The starting design is a 77-residue minibinder that lays two helices against a mostly loop-built surface of NADH:ubiquinone oxidoreductase complex I intermediate-associated protein 30 from Nonlabens, possibly a single domain of that protein. Nothing here is measured: all structures and effects on binding are a model's predictions.

Starting design: QFRFDLEEVKKNPELLMRKFEEALERLRKDPAAAYNVSRLFFYGIKAIKRVSPELAKEFRRLRDEAYEVMMKIRQAR

Target: METTIVLFDFNSDTELDNWKPINDTVMGGVSSSSFTINDEGHACFSGEVSLENNGGFASVRYECPDQKLGDATKAVLRVKGDGNEYQLRFKENSSDGHSYIIPFSTTGEWETVELELDEMTASFRGSQLNMDNFHHMFIDELSLFIGNKEASFKLLIDKIHVE

In silico complex, binder last:
Amino acid sequence: METTIVLFDFNSDTELDNWKPINDTVMGGVSSSSFTINDEGHACFSGEVSLENNGGFASVRYECPDQKLGDATKAVLRVKGDGNEYQLRFKENSSDGHSYIIPFSTTGEWETVELELDEMTASFRGSQLNMDNFHHMFIDELSLFIGNKEASFKLLIDKIHVE
Amino acid sequence: QFRFDLEEVKKNPELLMRKFEEALERLRKDPAAAYNVSRLFFYGIKAIKRVSPELAKEFRRLRDEAYEVMMKIRQAR
């Protein structure tokens, strides 16, 4: 029996109030992104990553304070990418500096991406920390991230859940 | 990385359940136990599901109690 917990399910009526684009402009970079709902009811995370001005990332952050994960062991995303590599990121406590990250590759087709939670590694400002991998019962935030190279990008997202 | 020895869990799953109960009692007494309790429960459910699905229901009850205590700790932050 599953312990599926939907973190976010996008549809034509979705409001994105708790989703915030966070790009390298917060540190002087020039990357850009948008996060919208398309005509099919999917989220569209798209933009340009530039390495100029010591930048090099785009992200979109979802605030979900005190979100329980139940007995889930993996995160599951239904996405249509573009061949770029993205990261799923969790933050356990909003006051933490570090996040837990796991990269995933994409294709040009709709696909289901399954990511083991215990493989998410702690990272701070682009550097992996010498800490345990993710093992928490809550998150306060999740995000999607692309960076560390020049890229035009587009990621369609239908659903994010843990199981 | 932390993990349970699945063969040892198969031999005596009740020992693992007792560890969960003891961890929950530590959490009730001392909020500083939250990190280690979270770690034990996170990896414990993975092991229990693979070895004894019948015990997963009982484990989920203990986990829900841990959530209640942890929520109180988080509300004080």
């Amino acid at each position: 029996m599953e312990t599926t917990i939907v973190l976010f399910d996008f549809n034509s009526d979705t409001e994105l109030d708790n989703w915030k684009p966070i790009n390298d402009t917060v540190m002087g970079g020039v990357s850009s992104s948008s996060f919208t709902i398309n005509d099919e009811g999917h989220a569209c995370f798209s933009g340009e990553v530039s390495l100029e001005n010591n930048g090099g990332f785009a992200s979109v952050r979802y605030e979900c304070p005190d979100q329980k994960l139940g007995d889930a062991t993996k995160a599951v995303l239904r996405v249509k990418g573009d061949g770029n590599e993205y990261q799923l990121r969790f933050k356990e406590n909003s006051s933490d500096g570090h996040s837990y990250i796991i990269p995933f590759s994409t294709t040009g087709e709709w696909e289901t991406v399954e990511l083991e939670l215990d493989e998410m590694t702690a990272s701070f400002r682009g550097s992996q920390l010498n800490m345990d991998n993710f093992h928490h019962m809550f998150i306060d935030e999740l995000s999607l991230f692309i960076g560390n190279k020049e890229a035009s990008f587009k990621l369609l997202i239908d659903k994010i859940h843990v199981e | 990385q932390f993990r349970f020895d699945l063969e040892e869990v198969k031999k005596n799953p009740e020992l693992l359940m007792r560890k969960f109960e003891e961890a929950l009692e530590r959490l009730r007494k001392d909020p500083a136990a939250a990190y280690n309790v979270s770690r034990l429960f996170f990896y414990g459910i993975k092991a229990i599901k693979r070895v004894s699905p019948e015990l997963a229901k009982e484990f989920r009850r203990l986990r829900d109690e841990a959530y209640e205590v942890m929520m109180k700790i988080r509300q004080a932050r």

Binder helix 3 runs past target D118, D132 and H135. Helix 4 crosses the target loop from K68 to D71 and covers target M137 and F138, while the binder's C-terminal end reaches an acidic cluster, target D66, E92 and D140. Every substitution is in the binder, and each variant is built from and compared with the best design so far.

What does Y35R/F42Y/M70G, spanning helices 3 and 4, do to the starting design?

Result: Computed binding goes down sharply. Binder Y35 hydrogen-bonds to target D132 and rests against H135 and H136, whereas arginine only grazes M131 and H135. Tyrosine at 42 keeps target D118 and H135 but loses the phenylalanine's contact with L117 and F134. Glycine at 70 removes the side chain covering target M137 and F138. Any of these losses could contribute.

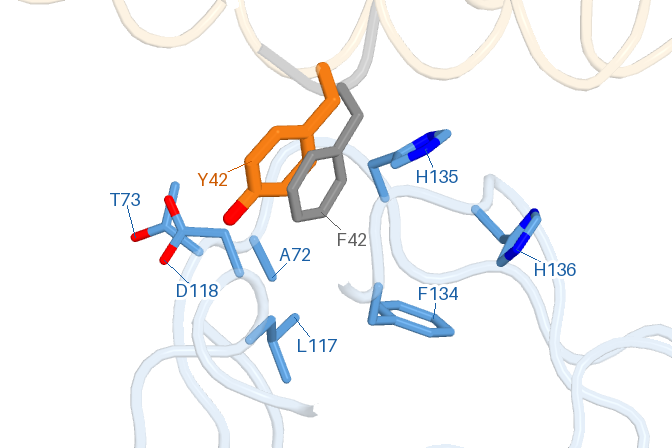
F42Y beside target L117, D118, F134 and H135, with the old side chain gray, the new one orange and target residues blue. The close-ups each come from a single predicted structure, whose polar contacts are dashed; the discussion ignores those that don't recur across predictions.

How does K46H/K49R/R74Q, at three basic positions, fare?

Result: Predicted binding is much weaker, and the model cannot place the binder reliably. In the starting design, binder K46 forms a salt bridge with target D118, K49 brushes D71, and R74 pairs with the acidic cluster. Neutral glutamine and mostly neutral histidine would give up salt bridges, a plausible cause.

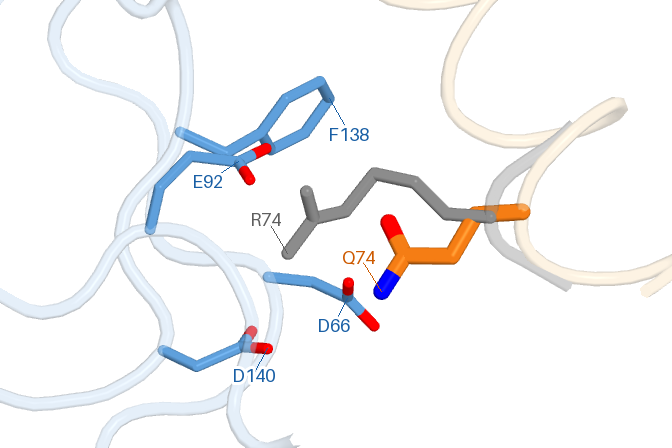
R74Q, laid onto the earlier design's pose, with target D66, E92, F138 and D140.

What follows from R63L/R74H/R77E, in helix 4 and the tail?

Result: The variant is predicted to diminish binding. Leucine at 63 touches target D71 without the arginine's salt bridge. Histidine at 74 offers target E92 and D140 hydrogen bonds in place of ion pairs. Glutamate at 77 loses the bridges to target D66 and D140 and hardly reaches N93. Stripping positive charge from opposite an acidic surface probably explains the decline.

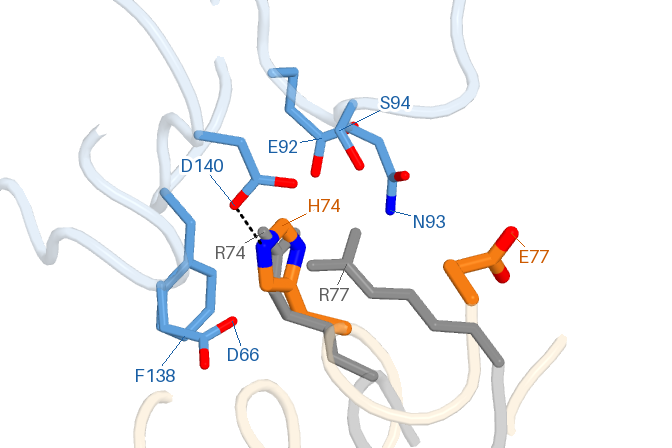
R74H and R77E near target D66, E92, N93 and D140.

What is the effect of F42S in helix 3?

Result: Computed binding goes down. The binder's phenylalanine lies against target L117, D118, F134 and H135. Serine reaches only H135, hydrogen-bonding to its backbone, and binder S38 loses its bonds to the target backbone. A small polar group seems a poor replacement for the ring's broad contact.

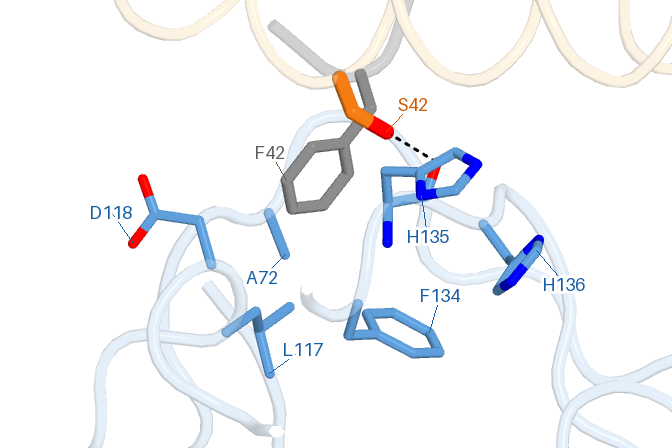
F42S with target L117, D118, F134 and H135.

How does Y35R/F42Y/M70R compare with the starting design?

Result: It is predicted to be severely damaging, and no dependable complex emerges. Arginine at 70 would put a charge against the nonpolar target M137 and F138, where methionine sits. However, Y35R/F42Y also appeared in the earlier M70G variant, so the shared pair may be responsible.

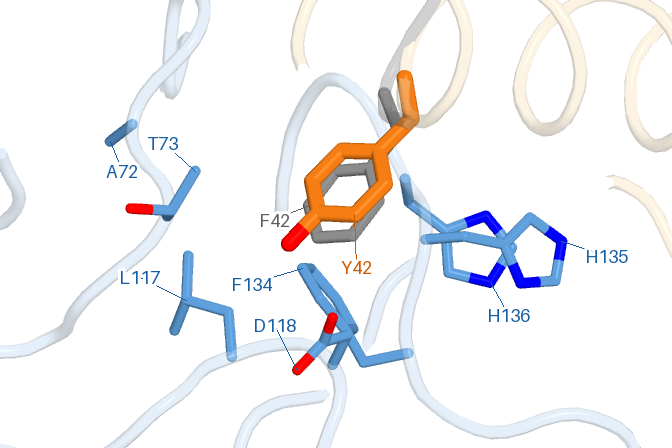
F42Y next to target L117, D118, F134 and H135.

What happens with F42S/R63A/R74F?

Result: Predicted binding is far weaker, with the binder's position left uncertain. F42S is already unfavorable alone, and the other substitutions remove the arginines that pair with target D71 and the acidic cluster. Phenylalanine at 74 might still meet target F138, but it cannot balance negative charge.

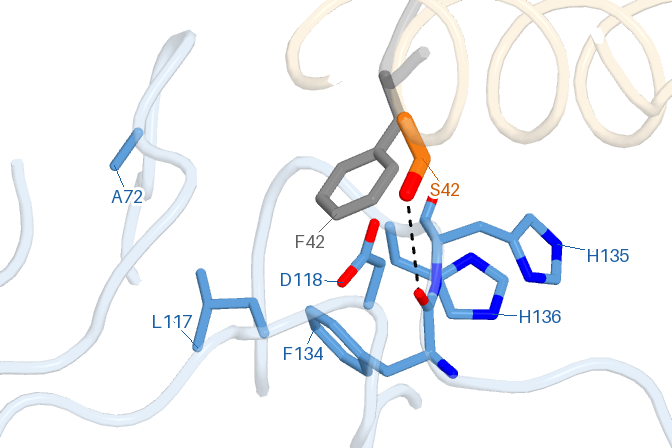
F42S beside target L117, D118, F134 and H135.

What does R3S, in the binder's N-terminal loop, do?

Result: It is predicted to be tolerated, with essentially no change in binding. Neither arginine nor serine makes lasting contact with the target, which probably explains the indifference. The starting design remains the best design so far.

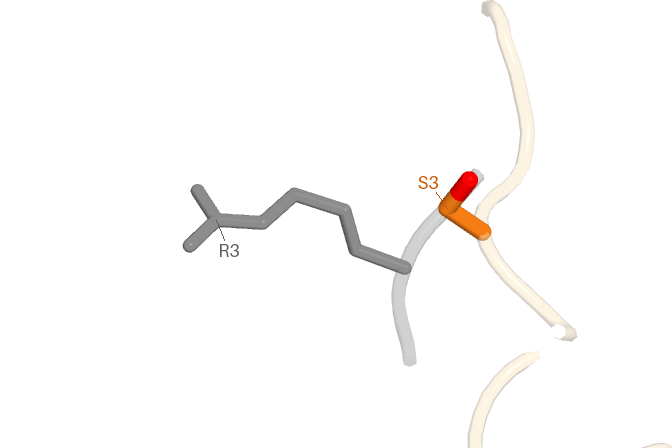
R3S, with no target residue close enough to be drawn.

How does the design respond to I45L/Y67P/M70E?

Result: Computed binding drops steeply, and the model finds no trustworthy arrangement. Binder Y67 normally lies against target K68, G70, M137 and F138 and hydrogen-bonds to the backbone of L69, G70 and M137. Proline cannot reproduce this and tends to break helices. Glutamate at 70 would bring charge to a nonpolar patch, while leucine at 45, beside target D71, is chemically milder. Their individual effects are unresolved.

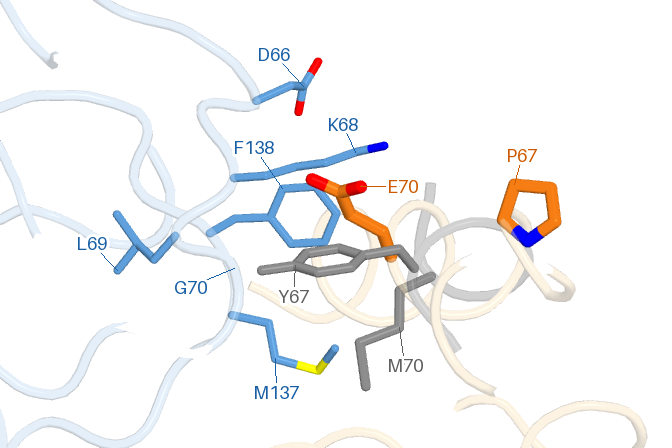
Y67P and M70E, laid onto the earlier design's pose, with target K68, L69, G70, M137 and F138.

What comes of I45K in helix 3?

Result: Predicted binding is about the same. Like isoleucine, lysine leans against target D71, and it adds a hydrogen bond to the A72 backbone, while binder S38 loses its bond to target M137. Position 45 apparently accepts either a nonpolar or a charged chain. The substitution is not kept.

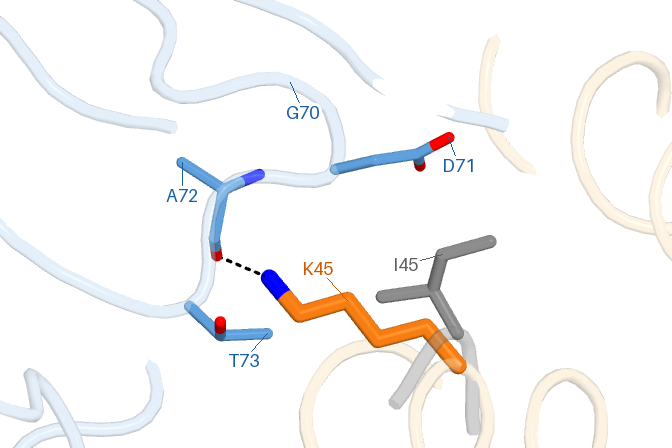
I45K with target G70, D71, A72 and T73.

What does R74H do by itself?

Result: This substitution is predicted to diminish binding greatly. Histidine still touches target F138 and hydrogen-bonds to D66, E92 and D140, but arginine's salt bridges are gone. New bridges from binder R77 to target E92 and D96 do not compensate, suggesting that charge is needed at 74 itself. The contacts do not explain why R63L/R74H/R77E suffers less.

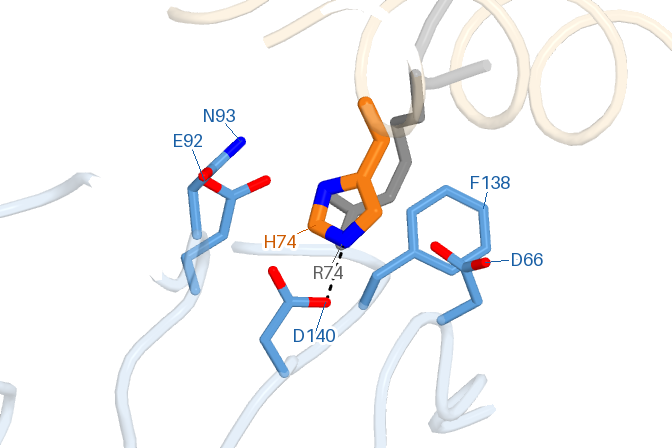
R74H among target D66, E92, N93, F138 and D140.

Where does Y35F/R63Q/R77A leave the design?

Result: Predicted binding is weaker. Without the hydroxyl, binder position 35 loses its hydrogen bond to target D132 and touches only H135. Glutamine at 63 trades the salt bridge with target D71 for a bond to the G70 backbone. Alanine at 77 no longer reaches the target. All three give up a polar link to a carboxylate, so none can be singled out.

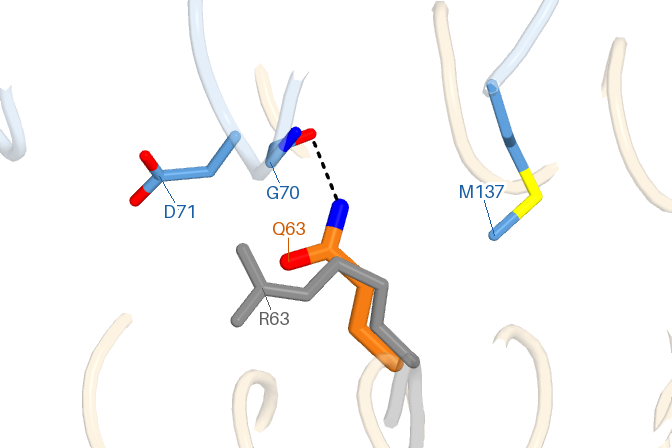
R63Q near target G70, D71 and M137.

What is the outcome of S38D in helix 3?

Result: It is predicted to boost binding, and this variant becomes the best design so far. The binder's serine bonds to the backbone of target H135 and M137. Aspartate keeps the M137 bond, nestles against both H135 and H136, and hydrogen-bonds to H136. Histidines can be good partners for a carboxylate, which may outweigh the nearby like charge of target E92 and the loss of salt bridges from binder R39 and K46.

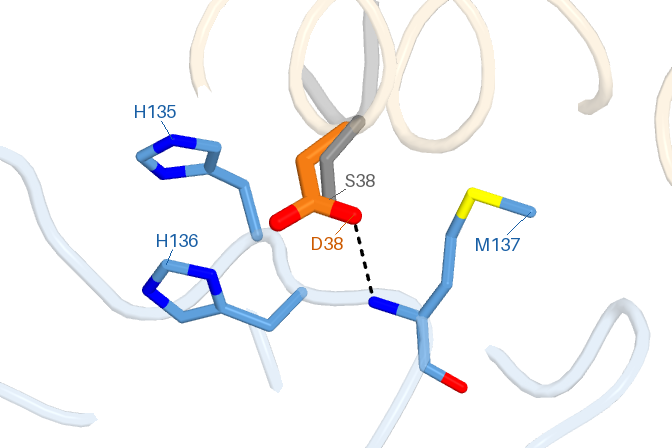
S38D with target H135, H136 and M137.

What does D38S/F42H/M71T do to the S38D design?

Result: Computed binding holds about level. The restored serine and the histidine at 42 each touch only target H135. Threonine at 71 just skims target K68 and F138, where methionine rests on D66 and F138. Binder R39 and K46 regain their bridges to target D132 and D118, perhaps offsetting these losses. The S38D design stays.

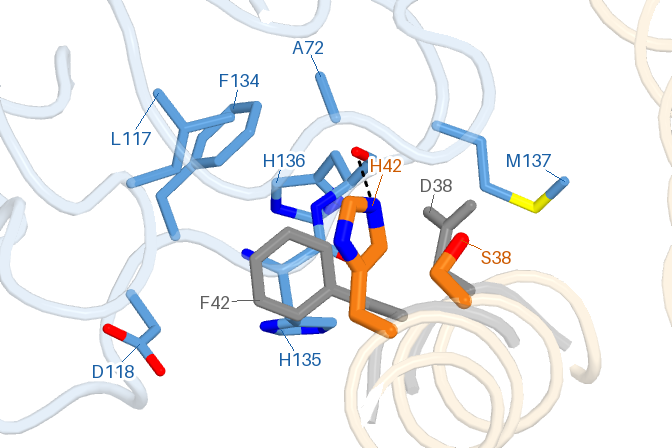
F42H and D38S near target D118, H135, H136 and M137.

How does Y35R/D38S/F42Y perform?

Result: The combination is predicted to be strongly damaging. Serine at 38 gives up the aspartate's bond to target H136. As before, arginine at 35 loses the hydrogen bond to target D132, and tyrosine at 42 misses L117 and F134. Binder M70 is intact here, which casts more suspicion on Y35R/F42Y without separating the two.

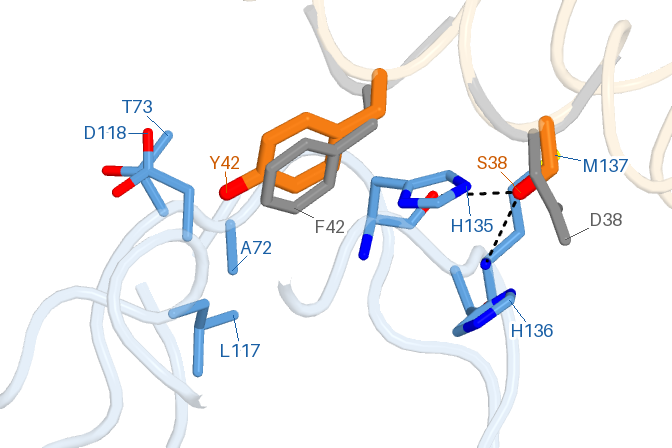
F42Y and D38S beside target L117, D118, H135 and M137.

What about V37T/Y43T/R77E, in helix 3 and the tail?

Result: Computed binding goes down a long way. The threonines lose binder V37's faint contact with target M137 and Y43's contact with H135. Glutamate at 77 forfeits the salt bridges to target D66 and D140 and may be repelled by them. That fits the earlier R77E variant, though the substitution is never tested alone.

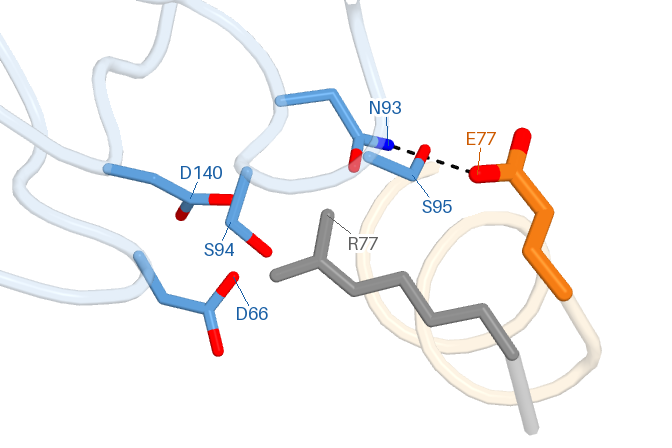
R77E near target D66, N93 and D140.

What does N36D/D38S/F42H, all in helix 3, bring?

Result: It is predicted to be advantageous and replaces S38D as the best design so far. Histidine at 42 gives up target L117 and F134 but keeps a ring against D118 and H135 and hydrogen-bonds to D118. Serine at 38 trades the aspartate's bond to target H136 for one to H135, and binder R39 recovers its bridge to target D132. Position 36 has no stable target contact before or after, so any effect of N36D is presumably indirect. Because D38S/F42H only breaks even alongside M71T, the gain could reflect adding D36, keeping M71, or both.

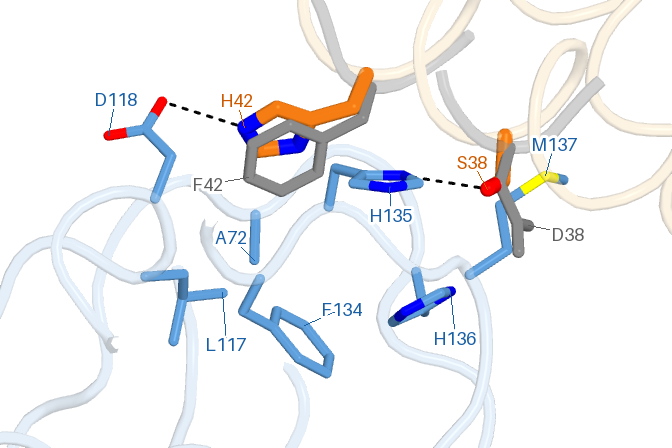
F42H and D38S with target D118, F134, H135 and M137.

What does R74M do to this design?

Result: Predicted binding is far weaker, and the model no longer settles on a placement. Methionine is long and flexible like arginine, but it cannot form salt bridges with target D66, E92 and D140. Together with R74H, this suggests that filling the space is not enough. The variant is dropped.

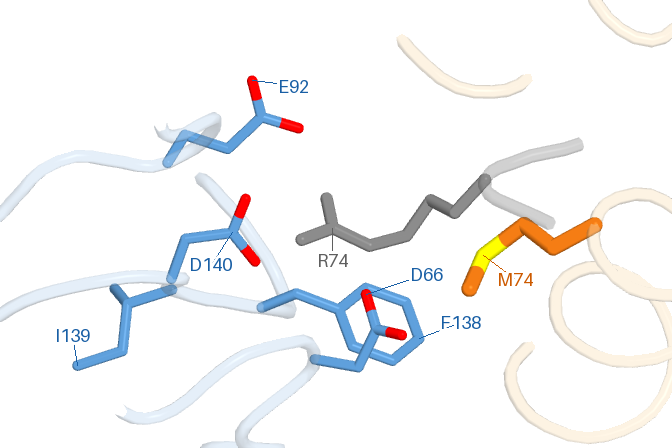
R74M with target D66, E92, F138 and D140.

The best design overall is the starting sequence with N36D/F42H, position 38 having returned to serine. Its modelled interface is confident, and its predicted binding is much stronger than at the start.

Final design: QFRFDLEEVKKNPELLMRKFEEALERLRKDPAAAYDVSRLFHYGIKAIKRVSPELAKEFRRLRDEAYEVMMKIRQAR

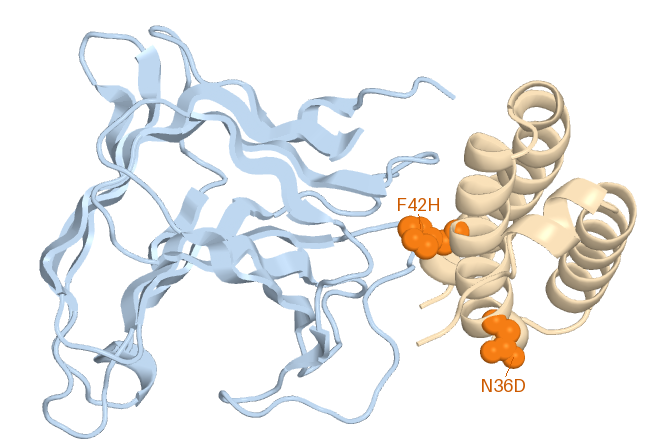
The whole final complex, with the target pale blue, the binder pale orange and side chains that differ from the start as orange spheres.

Against this target, the predictions most clearly favor arginine at binder position 74, facing the acidic cluster. Every variant replacing it loses predicted binding. Binder R63 and R77 also appear worth keeping, as do the neighbors of target M137 and F138, aromatic Y67 and nonpolar M70, although these change only in combinations.

On helix 3, the predictions favor a ring at 42, either phenylalanine or a histidine able to bond to target D118. Tyrosine there is tried only with Y35R, always with a large predicted loss. Binder Y35 offers a hydroxyl to target D132, and position 38 suits a small hydrogen-bonding residue, serine or aspartate, beside target H135 and M137. Positions 3 and 45 tolerate the substitutions tried. The predictions argue against neutralizing or reversing positive charges opposite the target's acids, shrinking position 42 to serine, and combinations that put proline at 67 or glycine or a charge at 70.